The target is a bacterial PIN domain-containing protein: MPLYVLDTDHLSLLQRGNETIGTHLITVSPREIAITVVSLEEQLRGWLAVINKATTSEQRIKAYYRLKEITQGFSELNILDYNQQADKLFEQFRKEKIRIGTQDLRIACIVLAHNGVLLTRNLRDFSQVLGLQTQDWSV

The starting binder is a nanobody (VHH) of 117 residues: QVQLQESGGGLVQAGGSLRLSCKASGISVKRYAMTWYRQAPGKERELVALIYPFIPAATVDSVKGRFTISRDNVQNTVYLEMNNLKPEDTAVYYCNAVSQRRNIDYWGQGTQVTVSS

In silico complex, binder last:
């Protein structure tokens, strides 16, 4: 069974109710779905920024509630580690001067290290990562 | 000890409605991927609906618009609201909880739904 790994963008689209990704999601077992620790990092960084920008009581209450929701919602989720193999691949690809963002490259390397299929809309950029399998579930 | 207990099945006329309940103990339903499966006589068990902690619920095409999965975090219960029932919906319905982190499943014993013509 392949392991399908949502990139940060696919995760965000699902959280906002994207129907097309949702239709694909129902075709596979929850055991086949994962995210990376980098996408977790990006989600948390976003909510810390929202908290920092809040200027009203309502905004602060909502922002902290959403932070709590994210941590609880991810507690039993399959979150793939940035392990030694992922780091080794990252350093190898960095030497090849691939034109992809640092965080996206880390995601790609995690997915490669776990023999997964990356779910992304950015197929062009990720095609630069040799051996990476990708699909776009937004279409 | 994780336990899932389904209830709410029974005999209903075509076009009717039922609400299935899956009460959990030993886990918090808001943290798990929660799924309803069904198995008709002589058929393979098939996924019907799922709800992840981080996204809105989804249902398979054959029941879209008729079935809705939801959860009540206070009652620690997952529901399957079934409307406009058809004879082909006749099956044993199973609740399933997946720990994606641990790659294991928990299953209920099932509840029979019978839809008469």
């Amino acid at each position: 069974m392949p392991l399908y790994v949502l990139d940060t963008d696919h995760l965000s689209l699902l959280q906002r109710g994207n129907e097309t990704i949702g239709t694909h999601l129902i075709t596979v077992s929850p055991r086949e779905i994962a995210i990376t620790v980098v996408s977790l990092e990006e989600q948390l960084r976003g909510w810390l920024a929202v908290i920092n920008k809040a200027t009203t009581s309502e905004q602060r209450i909502k922002a902290y509630y959403r932070l709590k929701e994210i941590t609880q919602g991810f507690s039993e989720l399959n979150i793939l580690d940035y392990n030694q193999q992922a780091d080794k691949l990252f350093e190898q690809f960095r030497k090849e001067k691939i034109r992809i963002g640092t965080q996206d490259l880390r995601i790609a390397c995690i997915v490669l290290a776990h023999n997964g299929v990356l779910l992304t809309r950015n197929l062009r950029d990720f095609s630069q990562v040799l051996g990476l399998q990708t699909q776009d579930w937004s279409v | 000890q994780v336990q899932l207990q389904e209830s709410g099945g029974g005999l209903v006329q075509a076009g009717g409605s039922l609400r299935l309940s899956c009460k959990a103990s030993g886990i918090s339903v808001k943290r798990y991927a929660m799924t309803w499966y069904r198995q008709a006589p002589g058929k393979e068990r098939e996924l019907v609906a799922l709800i992840y902690p981080f996204i809105p619920a989804a249902t398979v095409d054959s029941v879209k618009g008729r079935f809705t999965i939801s959860r009540d975090n206070v009652q620690n219960t997952v529901y399957l609201e079934m409307n406009n029932l058809k004879p082909e919906d006749t099956a044993v319905y199973y609740c399933n909880a997946v720990s994606q982190r641990r790659n294991i499943d928990y299953w209920g014993q099932g509840t029979q739904v019978t839809v008469s013509s």

The site on the target is largely helical. It takes in a hydrophobic patch around Leu11, Leu14, Phe74 and Leu77, a stretch running from Gly22 through Leu25 and Ile26 to Pro30 and Arg31, and a loop carrying the acidic Glu76. The nanobody covers much of the nonpolar surface with its second binding loop, CDR2, while CDR1 and CDR3 gather around target Pro30 and Glu76. Residues are numbered sequentially along each chain, so the nanobody's numbers follow no antibody scheme.

Every structure here is modelled, and every effect on binding is a computed judgement of that model, with nothing measured. Each variant mutates the running best, initially the starting nanobody, and is compared with it.

What's the verdict on Ile55Lys + Ala58Gln + Asn103Tyr? In CDR2, Ile55 rests against target Leu14 and Gln15, and Ala58 just reaches target Gly22 and Ile26. In CDR3, Asn103 hydrogen-bonds to target Arg31.

Prediction: Unfavourable, with weaker binding. Gln58 settles against Gly22 and Ile26, but Lys55 only grazes Leu14 and Tyr103 finds no steady partner. The lost packing and hydrogen bonds probably outweigh the gains, though the blame can't be pinned on one mutation.

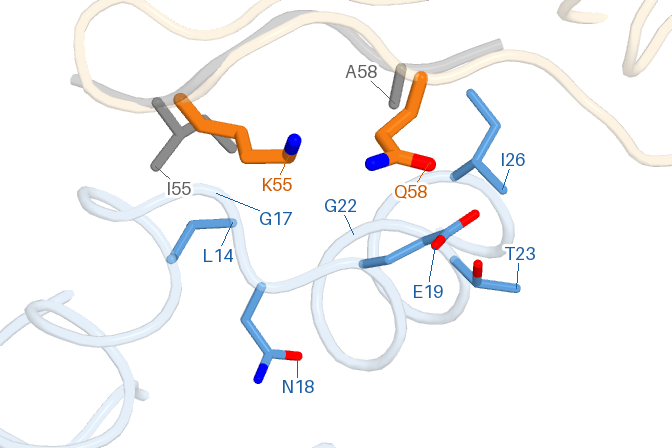
Ala58Gln and Ile55Lys near target Leu14, Gly22 and Ile26, with old side chains in gray, new ones in orange and target residues in blue. The close-ups each come from a single predicted structure, whose polar contacts are dashed; the description keeps to bonds found in a majority of the models.

Could Tyr32Gly + Phe54Met + Asp105Ser boost affinity for the target? Tyr32 in CDR1 leans on target Glu76, Phe54 in CDR2 sits among target Leu11, Phe74 and Leu77, and Asp105 in CDR3 forms a salt bridge with target Arg31.

Prediction: No, it likely reduces binding. Gly32 and Ser105 hardly reach the old partners, and Met54 shifts to target Ile70, Gly73 and Phe74. Giving up two aromatic rings and a charge pair at once is a plausible cause.

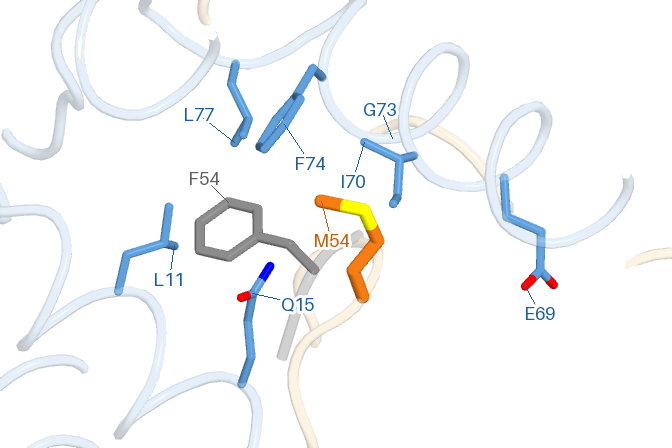
Phe54Met beside target Leu11, Ile70, Gly73, Phe74 and Leu77.

Is binding preserved, improved or reduced following Pro56Val? This CDR2 proline lies against target Gln15.

Prediction: Preserved. Val56 contacts target Leu14, while the neighbouring binder Ile55 loses its hold on that leucine. It looks like an even exchange of nonpolar contacts, and the mutation isn't kept.

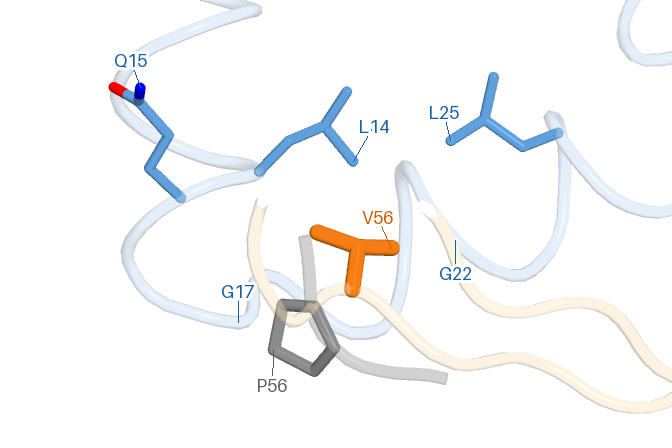
Pro56Val near target Leu14, Gln15 and Gly17.

Quick check on Lys30Asn + Val98Ile + Gln100Thr: gain, loss or wash? Lys30 in CDR1 brushes target Gln72, and Val98 in CDR3 touches target Pro30. Gln100 hydrogen-bonds to the target backbone at Pro30 and Ile33, lies against Pro30, Leu77 and Asn78, and pairs its own backbone with that of Glu76.

Prediction: A wash, so the starting design stays. Ile98 and Thr100 both contact target Pro30 and Arg31, while Asn30 remains marginal. Thr100 keeps the backbone pairing and bonds to the backbone of Asn78, which may make up for the glutamine's lost bonds.

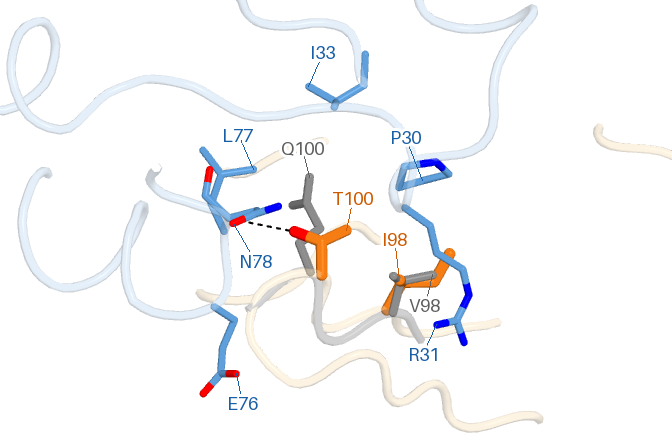
Gln100Thr and Val98Ile with target Pro30, Arg31, Glu76 and Asn78.

How does binding shift, if at all, with Leu50Tyr + Tyr52Val? Both sit in CDR2, with Leu50 against target Ile26 and Tyr52 across target Leu25 and Pro30.

Prediction: It shifts sharply downward. Tyr50 meets Leu25 and Ile26 and bonds to the Leu25 backbone, but Val52 has no lasting contact. CDR3 also loses contacts with target Pro30 and Arg31. A ring at position 50 apparently can't stand in for the ring at 52, and its bulk may be a problem in itself.

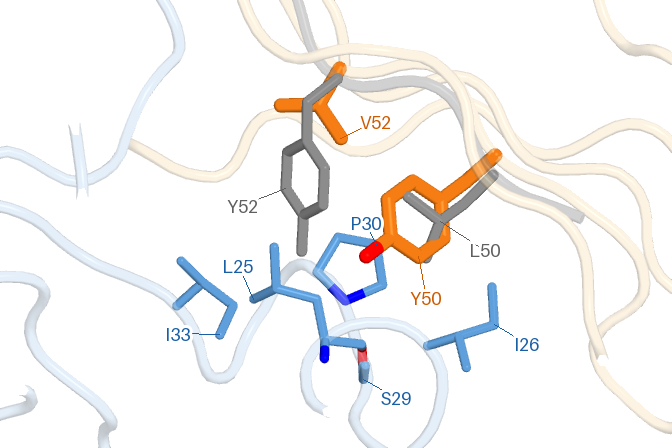
Leu50Tyr and Tyr52Val facing target Leu25, Ile26 and Pro30.

Is Val98Ile + Ser99Asp positive, negative or null for affinity? In CDR3, Val98 rests on target Pro30 and Ser99 hydrogen-bonds to target Glu76.

Prediction: Strongly negative, most likely. Ile98 still touches Pro30, but Asp99 puts a negative charge beside Glu76, and binder Gln100 and Arg101 both lose their backbone bonds to that residue. Repulsion between the two acids probably pushes the loop out of place.

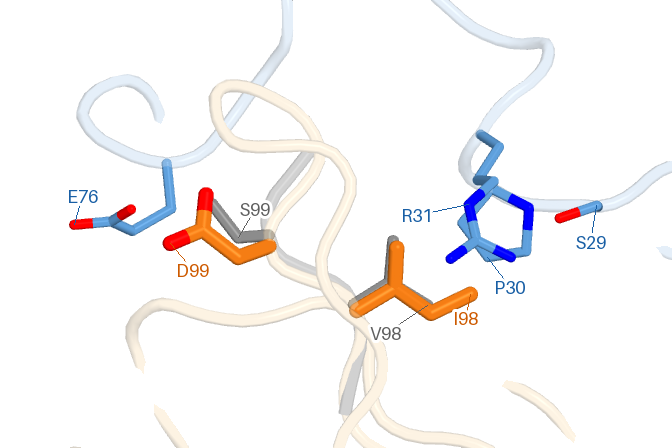
Val98Ile and Ser99Asp near target Pro30 and Glu76.

What's the verdict on Ser99Lys? Here the serine that hydrogen-bonds to target Glu76 is the only residue changed.

Prediction: Unfavourable, with weaker binding. Lys99 forms a salt bridge with Glu76, but binder Arg101 loses its own. The lysine seems to compete for a charge that already has a partner. With both an acid and a base faring worse, a small neutral side chain looks the better fit here.

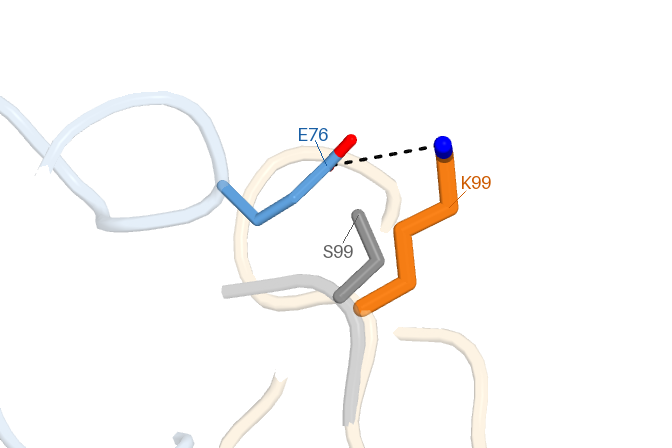
Ser99Lys next to target Glu76.

Could Arg31Ser + Ala33Val strengthen binding? Both are in CDR1, where the binder's own Arg31 only skims target Gln72, Ser75 and Glu76, and Ala33 touches target Pro30.

Prediction: Yes, it likely boosts binding, and this variant becomes the running best. Ser31 hydrogen-bonds to Ser75 and the backbone of Gln72, Val33 keeps the Pro30 contact, and binder Pro53 now reaches target Leu77. A short polar group may seat where the long arginine could not, and valine offers more nonpolar surface, but their contributions can't be separated.

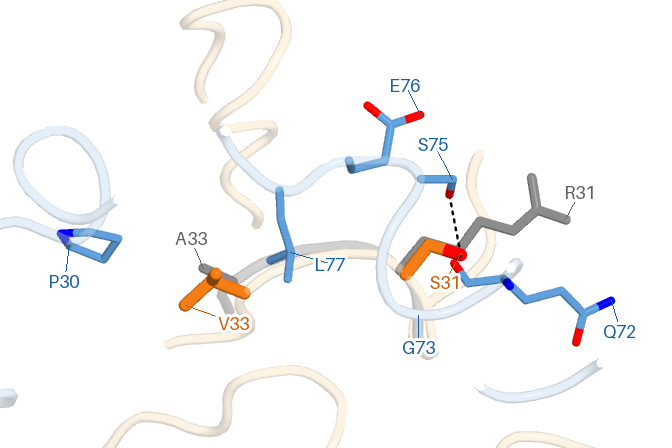
Arg31Ser and Ala33Val with target Pro30, Gln72 and Ser75.

Is binding preserved, improved or reduced after Thr35Ser + Ile55Thr? Thr35 in CDR1 is just within reach of target Pro30, and Ile55 lies on target Leu14.

Prediction: Preserved, and neither mutation is carried forward. Ser35 has no steady contact, and Thr55 only grazes target Gln15 and Gly17. Binder Pro56 takes over the Leu14 contact, which may cushion the loss of the isoleucine.

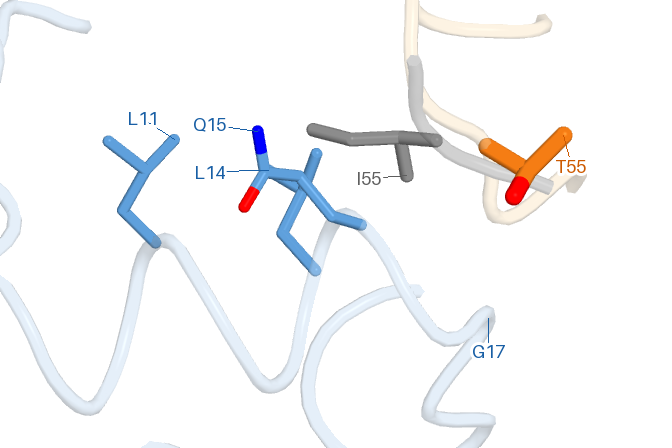
Ile55Thr near target Leu14, Gln15 and Gly17.

Gain, loss or wash for Ala58Leu? In the running best, this small CDR2 residue sits against target Ile26.

Prediction: Gain, and Leu58 joins the running best. The leucine lies against target Gly22 and Leu25, and as the only mutation it earns the credit. Glycine has no side chain, so it likely leaves an opening on the helix that a larger hydrophobic residue can fill.

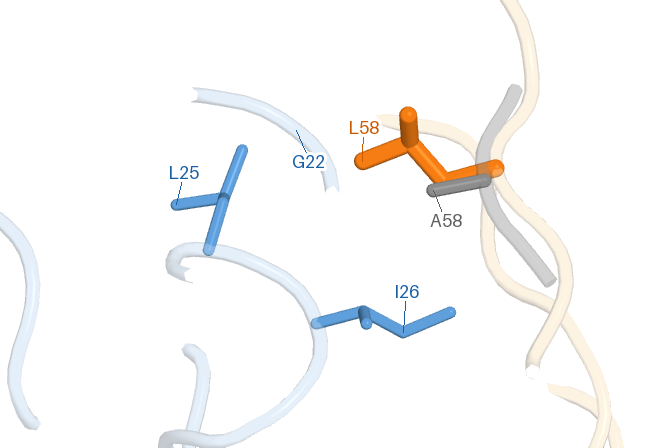
Ala58Leu against target Gly22, Leu25 and Ile26.

Which way does binding move, if at all, with Phe54Tyr + Gln100Ser? Phe54 currently contacts target Gly73, Phe74 and Leu77. Gln100 bonds to the target backbone at Pro30, Ile33 and Glu76 and touches Leu77 and Asn78.

Prediction: It doesn't shift, and the running best stands. Tyr54 keeps the ring's contacts and adds target Leu11. Ser100 retains the backbone pairing with Glu76 and bonds to the Asn78 backbone. Keeping both the aromatic ring and the backbone pairing may be why little changes.

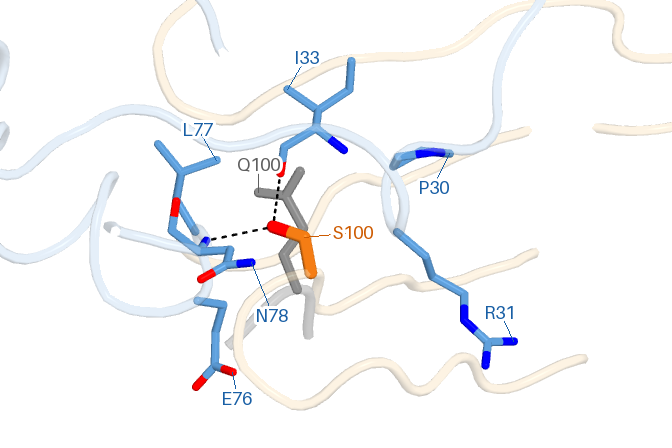
Gln100Ser among target Pro30, Arg31, Glu76 and Asn78.

How does Pro53Ile + Pro56Thr rate for affinity: positive, negative or null? In CDR2, Pro53 rests on target Gly73 and Leu77, and Pro56 on target Gln15 and Gly17.

Prediction: Negative by a wide margin, most likely. Ile53 keeps the same partners, and Thr56 touches target Leu14 and bonds to its backbone, so the contacts don't explain the drop. Proline restricts the backbone, and these two may hold the loop in shape. Since Pro56Val was tolerated earlier, suspicion falls on position 53 or on losing both together.

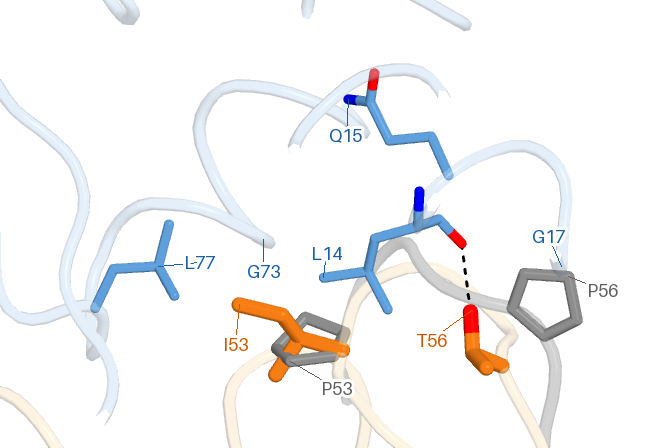
Pro56Thr and Pro53Ile with target Leu14, Gln15, Gly73 and Leu77.

What's the verdict on Lys30His + Thr59Ser + Arg101Asn? Lys30 now hydrogen-bonds to target Gln72, and Thr59 in CDR2 brushes target Ile26. Arg101 in CDR3 bonds to the backbone of target Ser75 and Glu76 and forms a salt bridge with the latter.

Prediction: Neutral, with binding unchanged, so nothing is kept. His30 touches Gln72 and bonds to the backbone of target Glu69, and Ser59 stays peripheral. Asn101 gives up the salt bridge but holds both bonds to the backbone, suggesting that the charge is either dispensable or offset by the histidine's new contact.

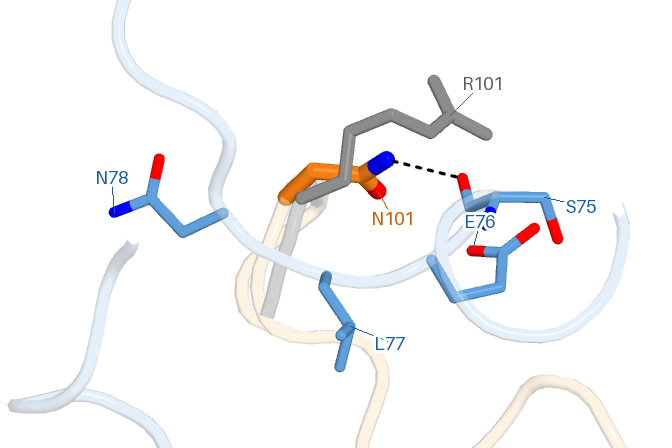
Arg101Asn beside target Ser75, Glu76 and Leu77.

Could Lys30Asn + Asp105Glu raise affinity? Lys30 lies against target Gln72 and hydrogen-bonds to it, while Asp105 pairs with the charge of target Arg31.

Prediction: No, binding likely stays level, and the running best is unchanged. Asn30 makes only glancing contact around Gln72, while Glu105 preserves the salt bridge. Either acid appears able to serve this arginine.

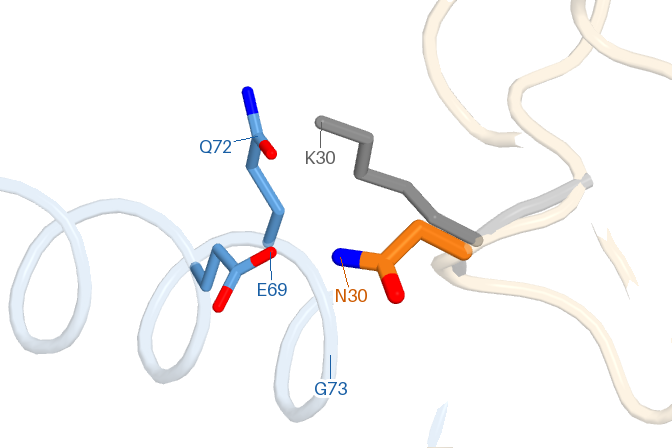
Lys30Asn near target Glu69, Gln72 and Gly73.

Is binding preserved, improved or reduced with Pro53Val + Leu58Val + Asp105Met? Pro53 touches target Gly73 and Leu77, Leu58 covers target Gly22 and Leu25, and Asp105 makes the salt bridge to target Arg31.

Prediction: Greatly reduced. Val53 loses Leu77, Val58 trades Leu25 for target Ile26, and Met105 touches the arginine without answering its charge. Binder Ser31 and Asn103 also lose hydrogen bonding. Several losses probably add up, in keeping with the earlier setbacks for variants lacking Pro53 or an acid at 105.

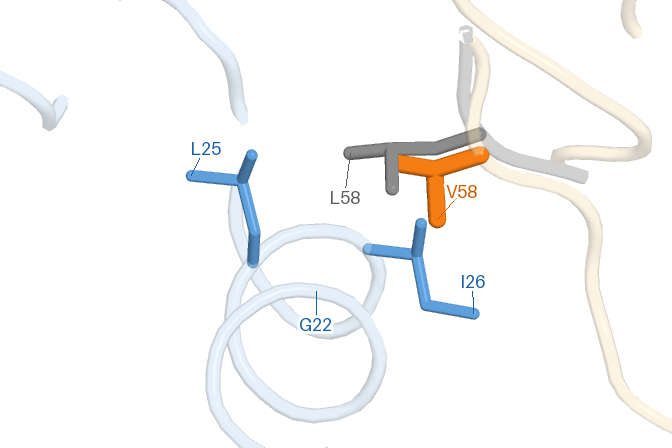
Leu58Val facing target Gly22, Leu25 and Ile26.

Quick check on Gln100Thr alone: gain, loss or wash? The glutamine spans two parts of the target, bonding to the backbone at Pro30 and Ile33 while lying along Glu76, Leu77 and Asn78.

Prediction: A wash, so Gln100 stays. Thr100 still touches Pro30 and bonds to the backbone of Glu76 and Asn78, and binder Arg101 picks up Leu77. One set of hydrogen bonds seems to replace another of similar worth.

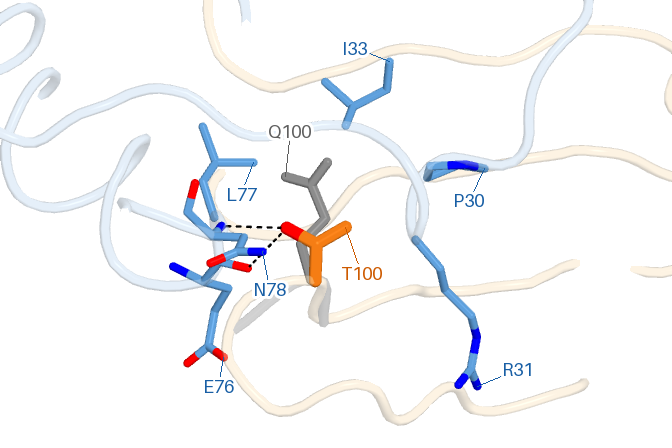
Gln100Thr with target Pro30, Ile33, Glu76 and Asn78.

How does binding shift, if at all, with Val33Met + Ile55Arg? Val33 in CDR1 sits on target Pro30, and Ile55 in CDR2 on target Leu14.

Prediction: It shifts steeply downward. Arg55 lands near target Arg66, bringing two positive charges together. Met33 still touches Pro30, but binder Tyr52 no longer does, and binder Ser31 and Pro53 lose target Ser75 and Leu77, respectively. Charge repulsion and crowding by the longer methionine could both contribute.

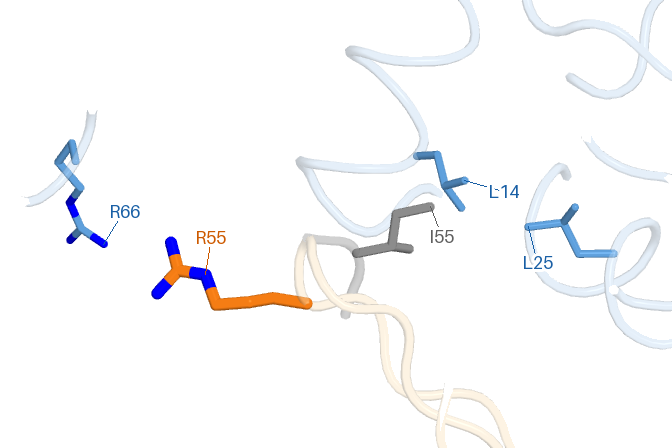
Ile55Arg with target Leu14, Leu25 and Arg66.

Is Lys30Asn + Val98Ile + Gln100Thr positive, negative or null for affinity on the current running best? Lys30 bonds to target Gln72, Val98 touches target Pro30, and Gln100 bonds to the target backbone at Pro30, Ile33 and Glu76.

Prediction: Positive, most likely, and all three are carried forward. Asn30 hydrogen-bonds to Gln72, Ile98 and Thr100 rest on Pro30, and Thr100 bonds to the backbone of target Glu76 and Asn78. Binder Ser99 adds a bond to the Glu76 backbone, and binder Arg101 reaches target Leu77, though binder Leu50 loses target Ile26. The same trio was neutral on the starting design, so the mutations adopted since may position the loops to benefit. No single member can be credited.

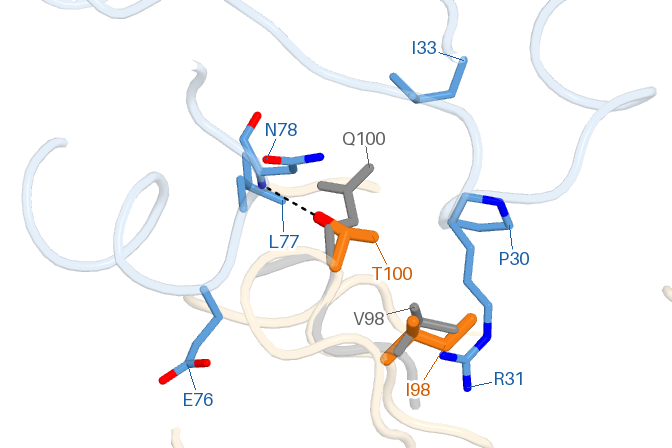
Gln100Thr and Val98Ile beside target Pro30, Glu76, Leu77 and Asn78.

The best design overall carries Lys30Asn + Arg31Ser + Ala33Val + Ala58Leu + Val98Ile + Gln100Thr. Its interface is modelled with confidence, and it is predicted to bind far better than the starting nanobody.

Its sequence is: QVQLQESGGGLVQAGGSLRLSCKASGISVNSYVMTWYRQAPGKERELVALIYPFIPALTVDSVKGRFTISRDNVQNTVYLEMNNLKPEDTAVYYCNAISTRRNIDYWGQGTQVTVSS

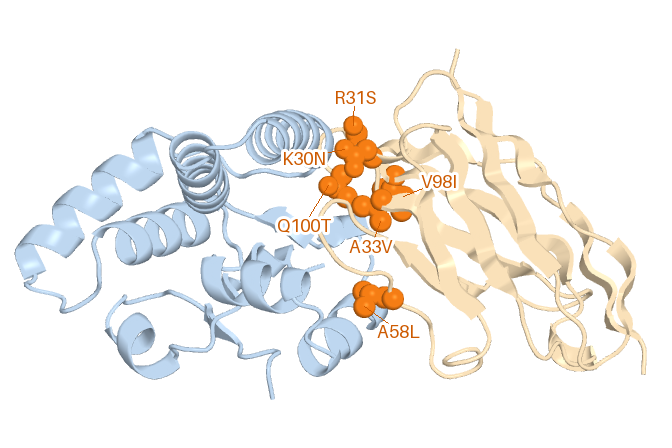
The whole final complex, with the target in pale blue, the binder in pale orange and side chains that differ from the start as orange spheres.

What does this target want from a binder? In CDR2, the predictions favor hydrophobic cover: Tyr52 across target Leu25 and Pro30, an aromatic ring at 54 against target Phe74 and Leu77, and an uncharged residue at 55 near target Leu14. Leu58 over target Gly22 is the one improvement traced to a single mutation. Pro53 appears worth keeping, although it was only ever changed alongside other residues.

In CDR1, they favor short polar side chains at 30 and 31 for target Gln72 and Ser75, with a compact valine at 33 joining CDR3's Ile98 on target Pro30. The rest of CDR3 does best with a small neutral hydrogen-bond donor at 99, the backbone of 100 and 101 paired with target Glu76, and Asn103 plus an acid at 105 facing target Arg31. The side chains at 100 and 101 have some latitude as long as that backbone pairing survives.

The predictions argue against a charge at 99, especially a negative one. With less certainty, because the mutations came in groups, they also disfavor a positive charge at 55 and the loss of the rings at 52 and 54, the proline at 53 or the acid at 105.